A binder for this site has to cover greasy side chains while satisfying the polar groups scattered among them. The target is an immunoglobulin V-set domain-containing protein from Endopterygota, and the strands and loops of the site mix isoleucines, valines and tyrosines with serines, glutamines and a glutamate. Burying the hydrocarbon is generally favorable, but a polar group that loses its water needs a new partner.

The target sequence: MIVSYVSWIRHRDIHILTVGSYTYTSDQRFQANHHPETDEWTLQIKWAQKRDAGIYECQISTQPVRSYFVSLNVVGKYPKHEQQMCI

The starting binder, a 126-residue nanobody: QVQLVESGGGLVQPGGSLRLSCAASGSISIVIISGWYRQAPGKQRELVAHIDIEGTIEYADSVKGRFTISRDNAKNTVYLQMNSLKPEDTAVYYCNERFLARRGDSGRSPRQYDSWGQGTQVTVSS

A model of the two together, with the target as the first chain:
């Protein structure tokens, strides 16, 4: 009856990033991926910069809704791809 | 809070067509997935069709090729076009939507929830 979707939310500004694999935000560096064999969802942030550091919420569409919070730290001088996992 | 109202049901002869509509009203945010379910007397509710935010569509095998789901985001309405209707399609049809809704207060994370319509009767009979 119910399809489970993961939504990623940036907590710095309570900005909705992705819904399922769909990138809802205008910032196209964000992409959510579902890994069917492990049933894992990840959020990829291409060319992550220091301004991207902070808390990200992975919200799972269960009843009741479940949330997991991950912290992104961006270190070093150069932008790089970052990936956060929601299990 | 979102309310869903189905319309378009009725009595039709076998081979006929009906178009069901499900209009959403209230404070609507992001619709994750919309679907149609049906329940015949004495049976469990079963999926008929759903369409998600990416436009991916799935149909139950029993309706594939005869029914078409679509969504008009500007009108917040999901449709089910039912062609070549058979007596076994007789049921109450329910729409369901899962959406991500902001709560009224700033600083609070949006929440996902389901909403169900009250149902519309479809009867296919001679």

Residues are numbered sequentially along each chain, without an antibody numbering scheme. Each design is compared with the parent sequence, meaning the best one so far. All structures and binding outcomes here are computed, and none comes from a measurement.

## Design 1: D52H

In the binder's CDR2 loop, D52 lies against target Y5 and hydrogen bonds to it. Histidine here is expected to hurt. The complex cannot be modelled reliably, so the cause is uncertain, though the imidazole ring may be a poor match for the surface around Y5.

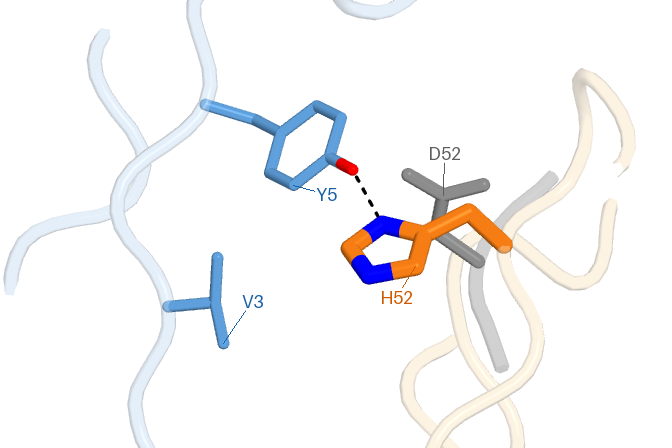
D52H near target V3 and Y5, with the old side chain in gray, the new one in orange and target residues in blue. Throughout, dashed lines are the polar contacts of just the one model drawn; some don't hold up in repeat predictions, and the text doesn't count them.

## Design 2: L100R

L100, in CDR3, rests on target I16. The change to arginine is expected to hurt badly, and no convincing binding arrangement emerges. A likely reason is the cost of pressing a charged group against a hydrophobic strand residue.

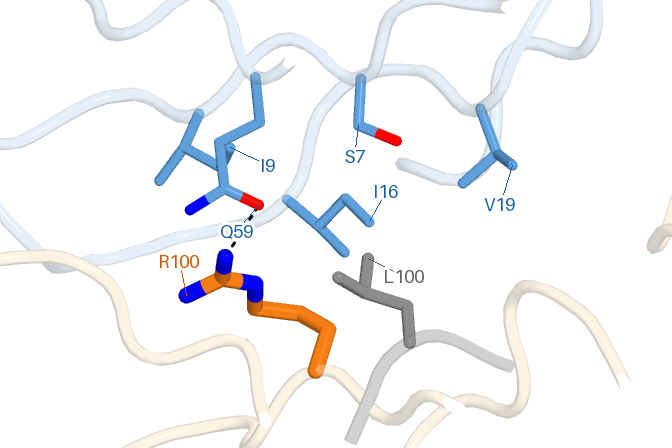
L100R with target S7, I9, I16, V19 and Q59.

## Design 3: E54Y

E54 in CDR2 touches target S21 and Y22 and hydrogen bonds to the Y22 backbone. Tyrosine is expected to hurt a great deal. Its contacts cannot be trusted, but a bulky neutral ring probably cannot reproduce the carboxylate's interactions at this loop.

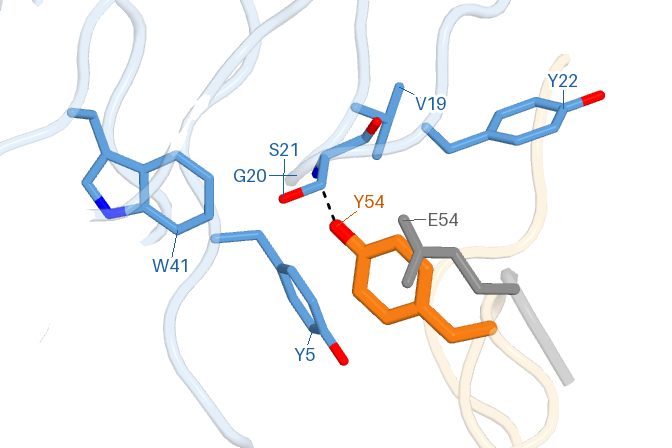
E54Y among target residues including Y5, S21 and Y22.

## Design 4: I30W

Tryptophan replaces I30, a CDR1 residue that sits against target I16 and Y24. This is expected to hurt severely, leaving the binder's placement unresolved. Both side chains are hydrophobic, which suggests a problem of size or shape.

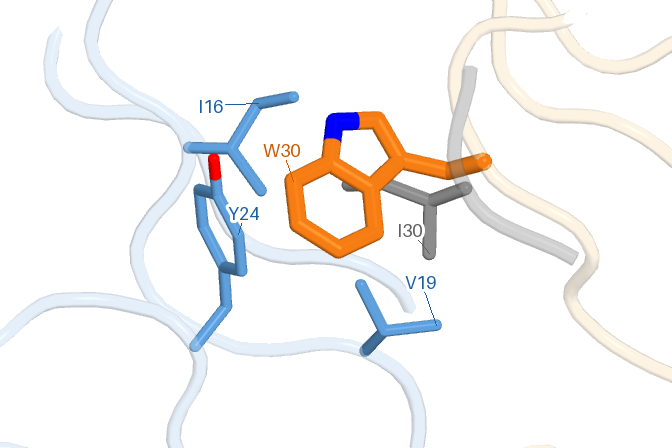
I30W beside target I16, V19 and Y24.

## Design 5: D114Q

D114 in CDR3 only grazes target Q63. Swapping it for glutamine is expected to hurt. There is no dependable model of the new interface, and so faint an original contact does not explain the result.

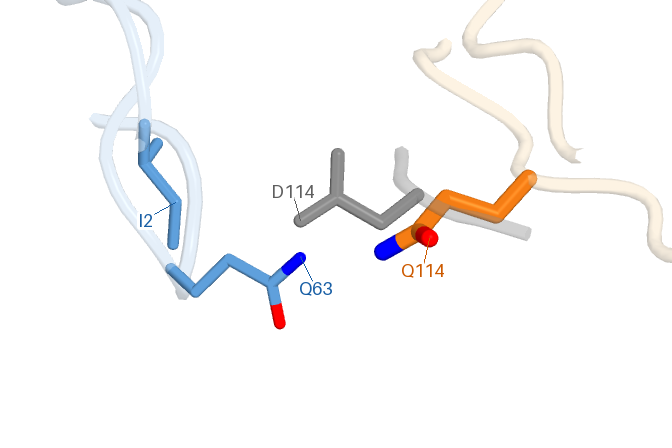
D114Q with target I2 and Q63.

## Design 6: Q112L

In CDR3, Q112 hydrogen bonds to target S7, leans on S61 and bonds to Q59 through its own backbone. Leucine is expected to hurt, and the docking becomes uncertain. A nonpolar side chain plausibly leaves this polar patch short of partners.

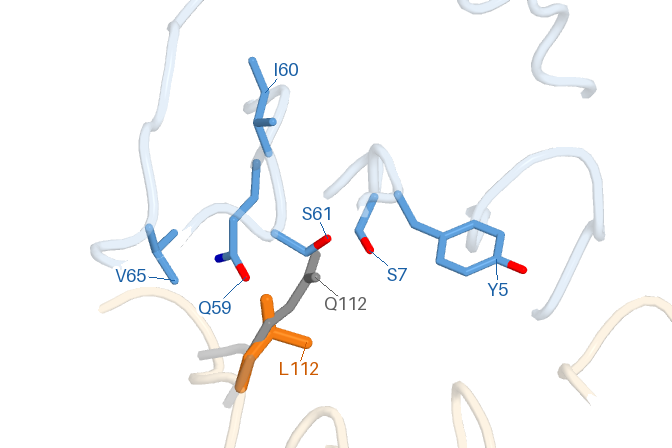
Q112L and nearby target residues, including S7, Q59 and S61.

## Design 7: I33L

I33 in CDR1 contacts target Y5. Its isomer leucine is expected to hurt sharply, with no credible complex to inspect. Moving the branch point one carbon away from the backbone may disturb the loop or crowd its neighbors.

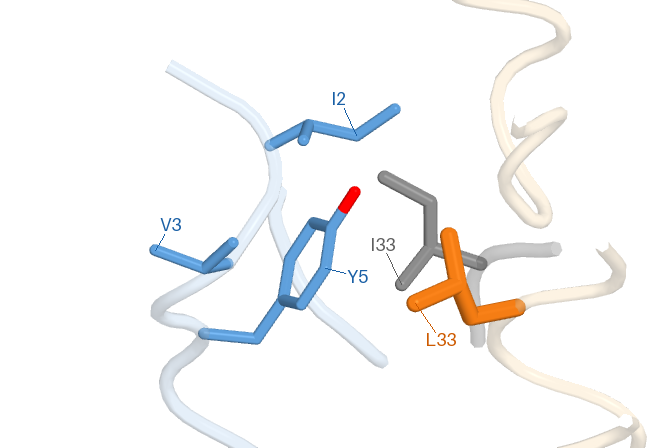
I33L near target I2, V3 and Y5.

## Design 8: I32L

The adjacent binder residue, I32, nestles against target Y5 and V19. Here leucine is expected to hurt. The new contacts are unclear, but with hydrophobicity nearly unchanged, shape is the probable cause.

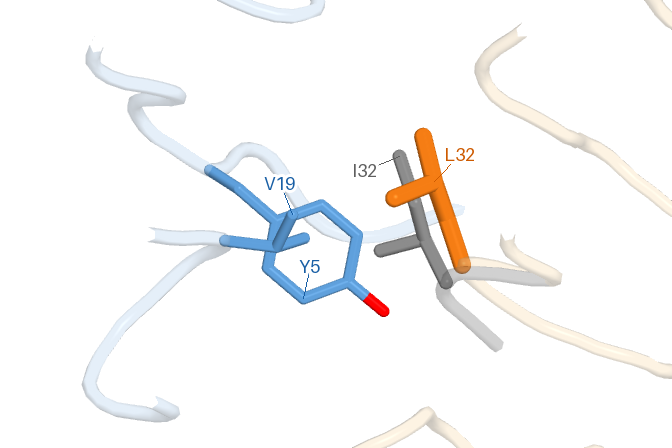
I32L with target Y5 and V19.

## Design 9: I53V

I53 in CDR2 touches target V19 and Y22. Trimming it to valine is expected to make little difference, and the parent sequence stays as it is.

V53 keeps the V19 contact but loses Y22. Binder E54 trades its bond to the Y22 backbone for one to target S21, while binder R98 gains a bond to the target T62 backbone and P110 reaches target I14. Binder R102 and Q112 lose bonds to target I14 and Q59, respectively. The gains and losses may roughly cancel.

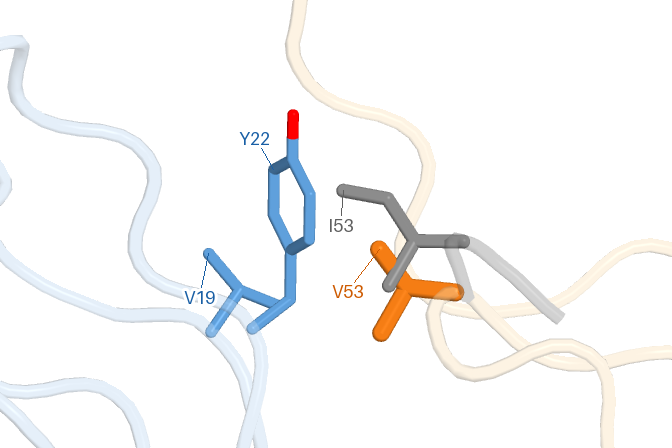
I53V beside target V19 and Y22.

## Design 10: R98S

R98 in CDR3 lies along target S61, hydrogen bonding to both its side chain and its backbone. Serine is expected to hurt greatly. The binder finds no well-defined position, perhaps because serine is too short to reach this target loop.

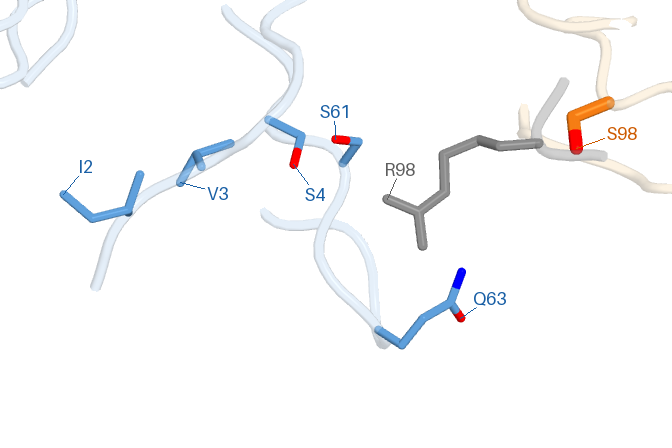
R98S with target I2, V3, S4, S61 and Q63.

## Design 11: D52Y

Tyrosine takes the place of binder D52, which touches and hydrogen bonds to target Y5. The mutation is expected to help, and this design becomes the parent sequence.

Y52 rests against Y5 without the hydrogen bond, which binder E54 now supplies in place of its bond to the target Y22 backbone. Binder R102 switches from the target I14 backbone to Y24, R98 gains a bond to the target T62 backbone, and Q112 loses its backbone bond to target Q59. Histidine's result suggests that a ring alone is insufficient. Tyrosine's larger, less polar face may fit Y5 better.

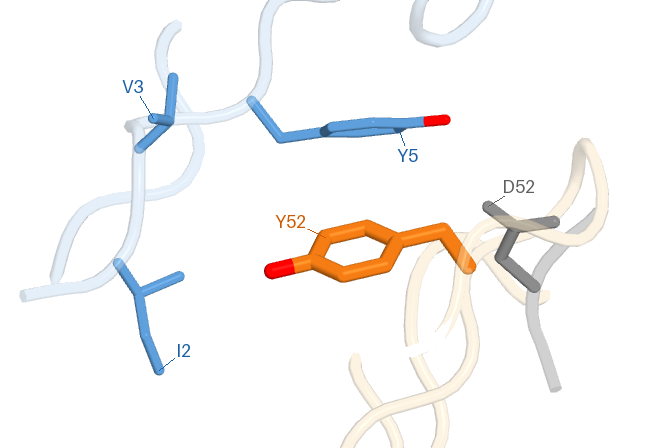
D52Y near target I2, V3 and Y5.

## Design 12: Q112F

In the new parent sequence, Q112 hydrogen bonds to target Q59 and S61 and touches S61 and V65. Phenylalanine is expected to hurt.

The ring contacts target Y5, S7, I60 and S61 but makes no hydrogen bonds. Binder I30 and R102 gain contacts, while I53 loses target V19 and R98 loses contacts with target S61 and T62. As with leucine, nonpolar surface seems a poor substitute for glutamine's amide.

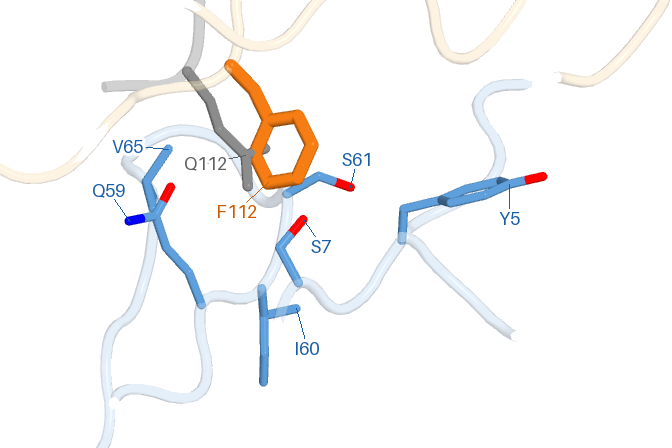
Q112F among target Y5, S7, Q59, I60, S61 and V65.

## Design 13: S109F

S109 in CDR3 hydrogen bonds to target E57. Putting phenylalanine there is expected to hurt badly, and the model settles on no reliable arrangement. The mutation removes a hydroxyl and probably forces too much bulk against a charged residue.

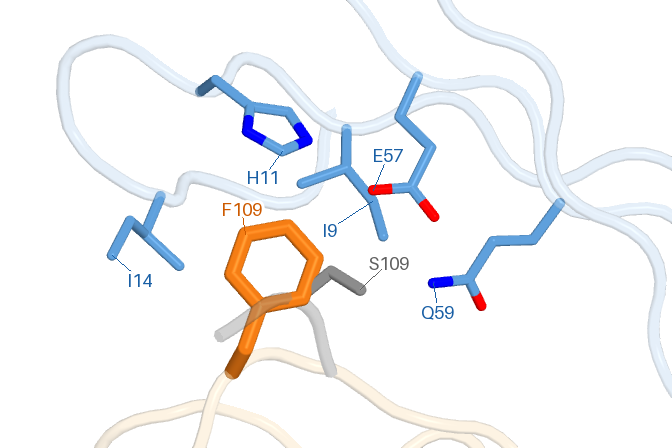
S109F with target I9, H11, I14, E57 and Q59.

## Design 14: R98L

Binder R98 now touches target S61 and bonds to the backbone at S61 and T62. Leucine is expected to hurt severely. Its placement is unresolved, but like serine it presumably lacks what arginine offers: hydrogen bond donors at the end of a long arm.

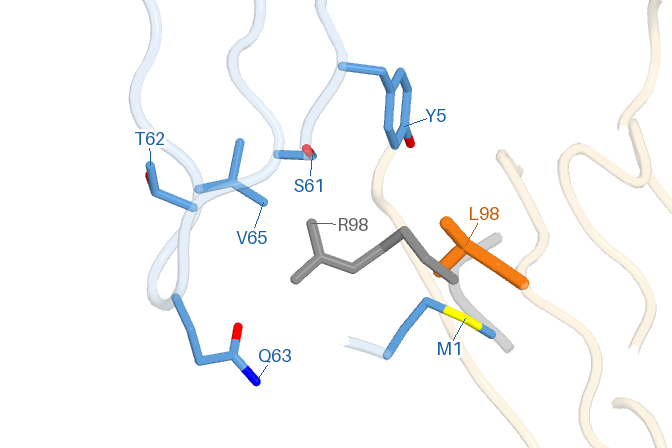
R98L near target residues including S61, T62 and Q63.

## Design 15: S109T

Threonine adds a methyl group to binder S109, the partner of target E57. That addition is expected to hurt.

T109 merely brushes target H11, I14 and E57, without the hydrogen bond. Binder R98 and Q112 each lose a bond too, and R102 shifts from target Y24 back to the I14 backbone. Together with phenylalanine, this suggests little room for anything larger than serine.

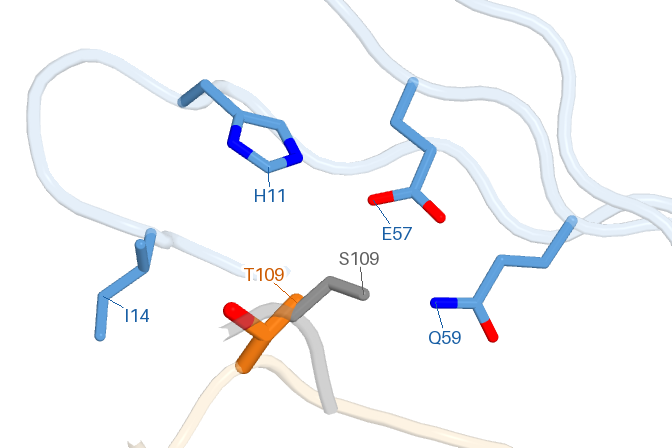
S109T beside target H11, I14, E57 and Q59.

## Design 16: I33V

Binder I33, which touches target Y5, is shortened to valine. This is expected to help, and the mutation joins D52Y in the parent sequence.

V33 has no persistent target contact, but binder framework residue Y37 gains a hydrogen bond to the backbone of target M1. The benefit may therefore be indirect. Valine keeps the beta branch that leucine lacks, and its smaller size could let neighboring residues settle.

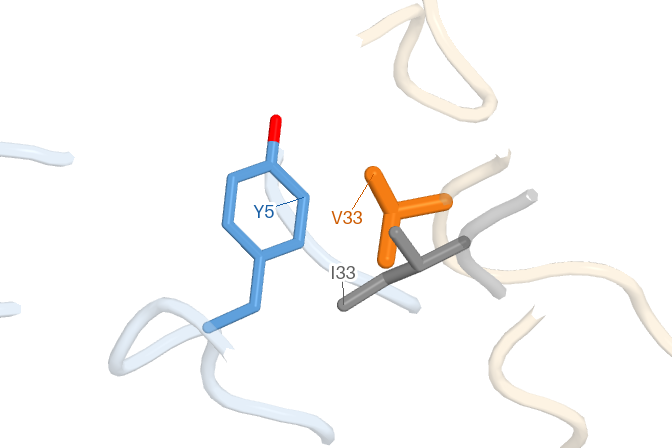
I33V with target Y5.

## Design 17: R98L

With V33 in place, binder R98 contacts target I2 and S61 and bonds to the T62 backbone. Leucine in this background is expected to hurt greatly, again yielding no trustworthy complex. The repeated result supports a need for arginine's reach and polar tip.

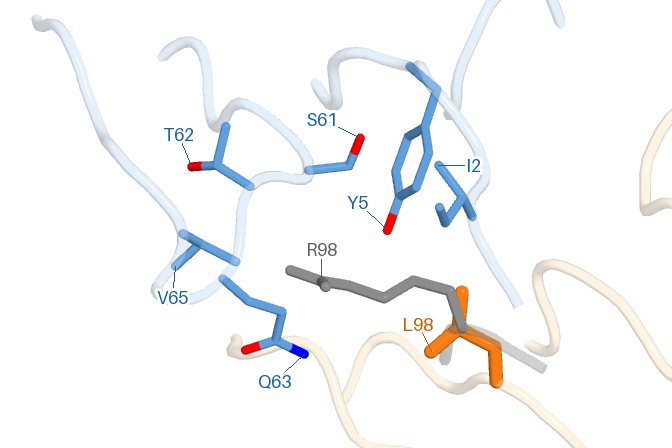
R98L among target residues including I2, S61 and T62.

## What this target wants

The best design is I33V+D52Y. Together the mutations are expected to help greatly relative to the start, although confidence in the predicted interface is only moderate.

Its sequence: QVQLVESGGGLVQPGGSLRLSCAASGSISIVIVSGWYRQAPGKQRELVAHIYIEGTIEYADSVKGRFTISRDNAKNTVYLQMNSLKPEDTAVYYCNERFLARRGDSGRSPRQYDSWGQGTQVTVSS

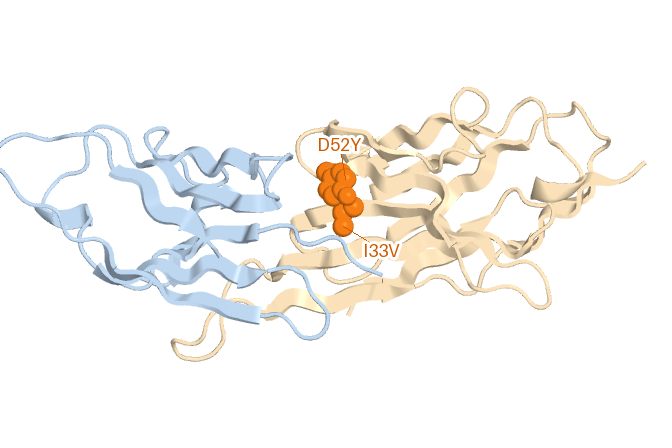
The whole final complex, with the target in pale blue, the binder in pale orange and the I33V+D52Y side chains as orange spheres.

The predictions favor closely fitted hydrophobic side chains over the target's greasy patches: binder I30 on target Y24, I32 on Y5 and V19, and L100 on I16. Binder P110 also covers target I9, I14 and I16, though it is never varied. Near target Y5, the preferred residues are tyrosine at binder position 52 and a small, beta-branched valine at 33. Position 53 accepts isoleucine or valine.

For the polar groups, the predictions favor keeping specific partners: binder E54 for target Y5, the long R98 for the loop backbone at T62, the small S109 for H11 and E57, and Q112 for Q59 and S61. Binder D114 is also preferred to glutamine, for unclear reasons.

They argue against replacing those polar partners with greasy side chains, putting arginine at 100, or adding bulk at 30 or 109. Even isoleucine to leucine is expected to hurt at 32 and 33, so side chain shape deserves as much attention here as hydrophobicity.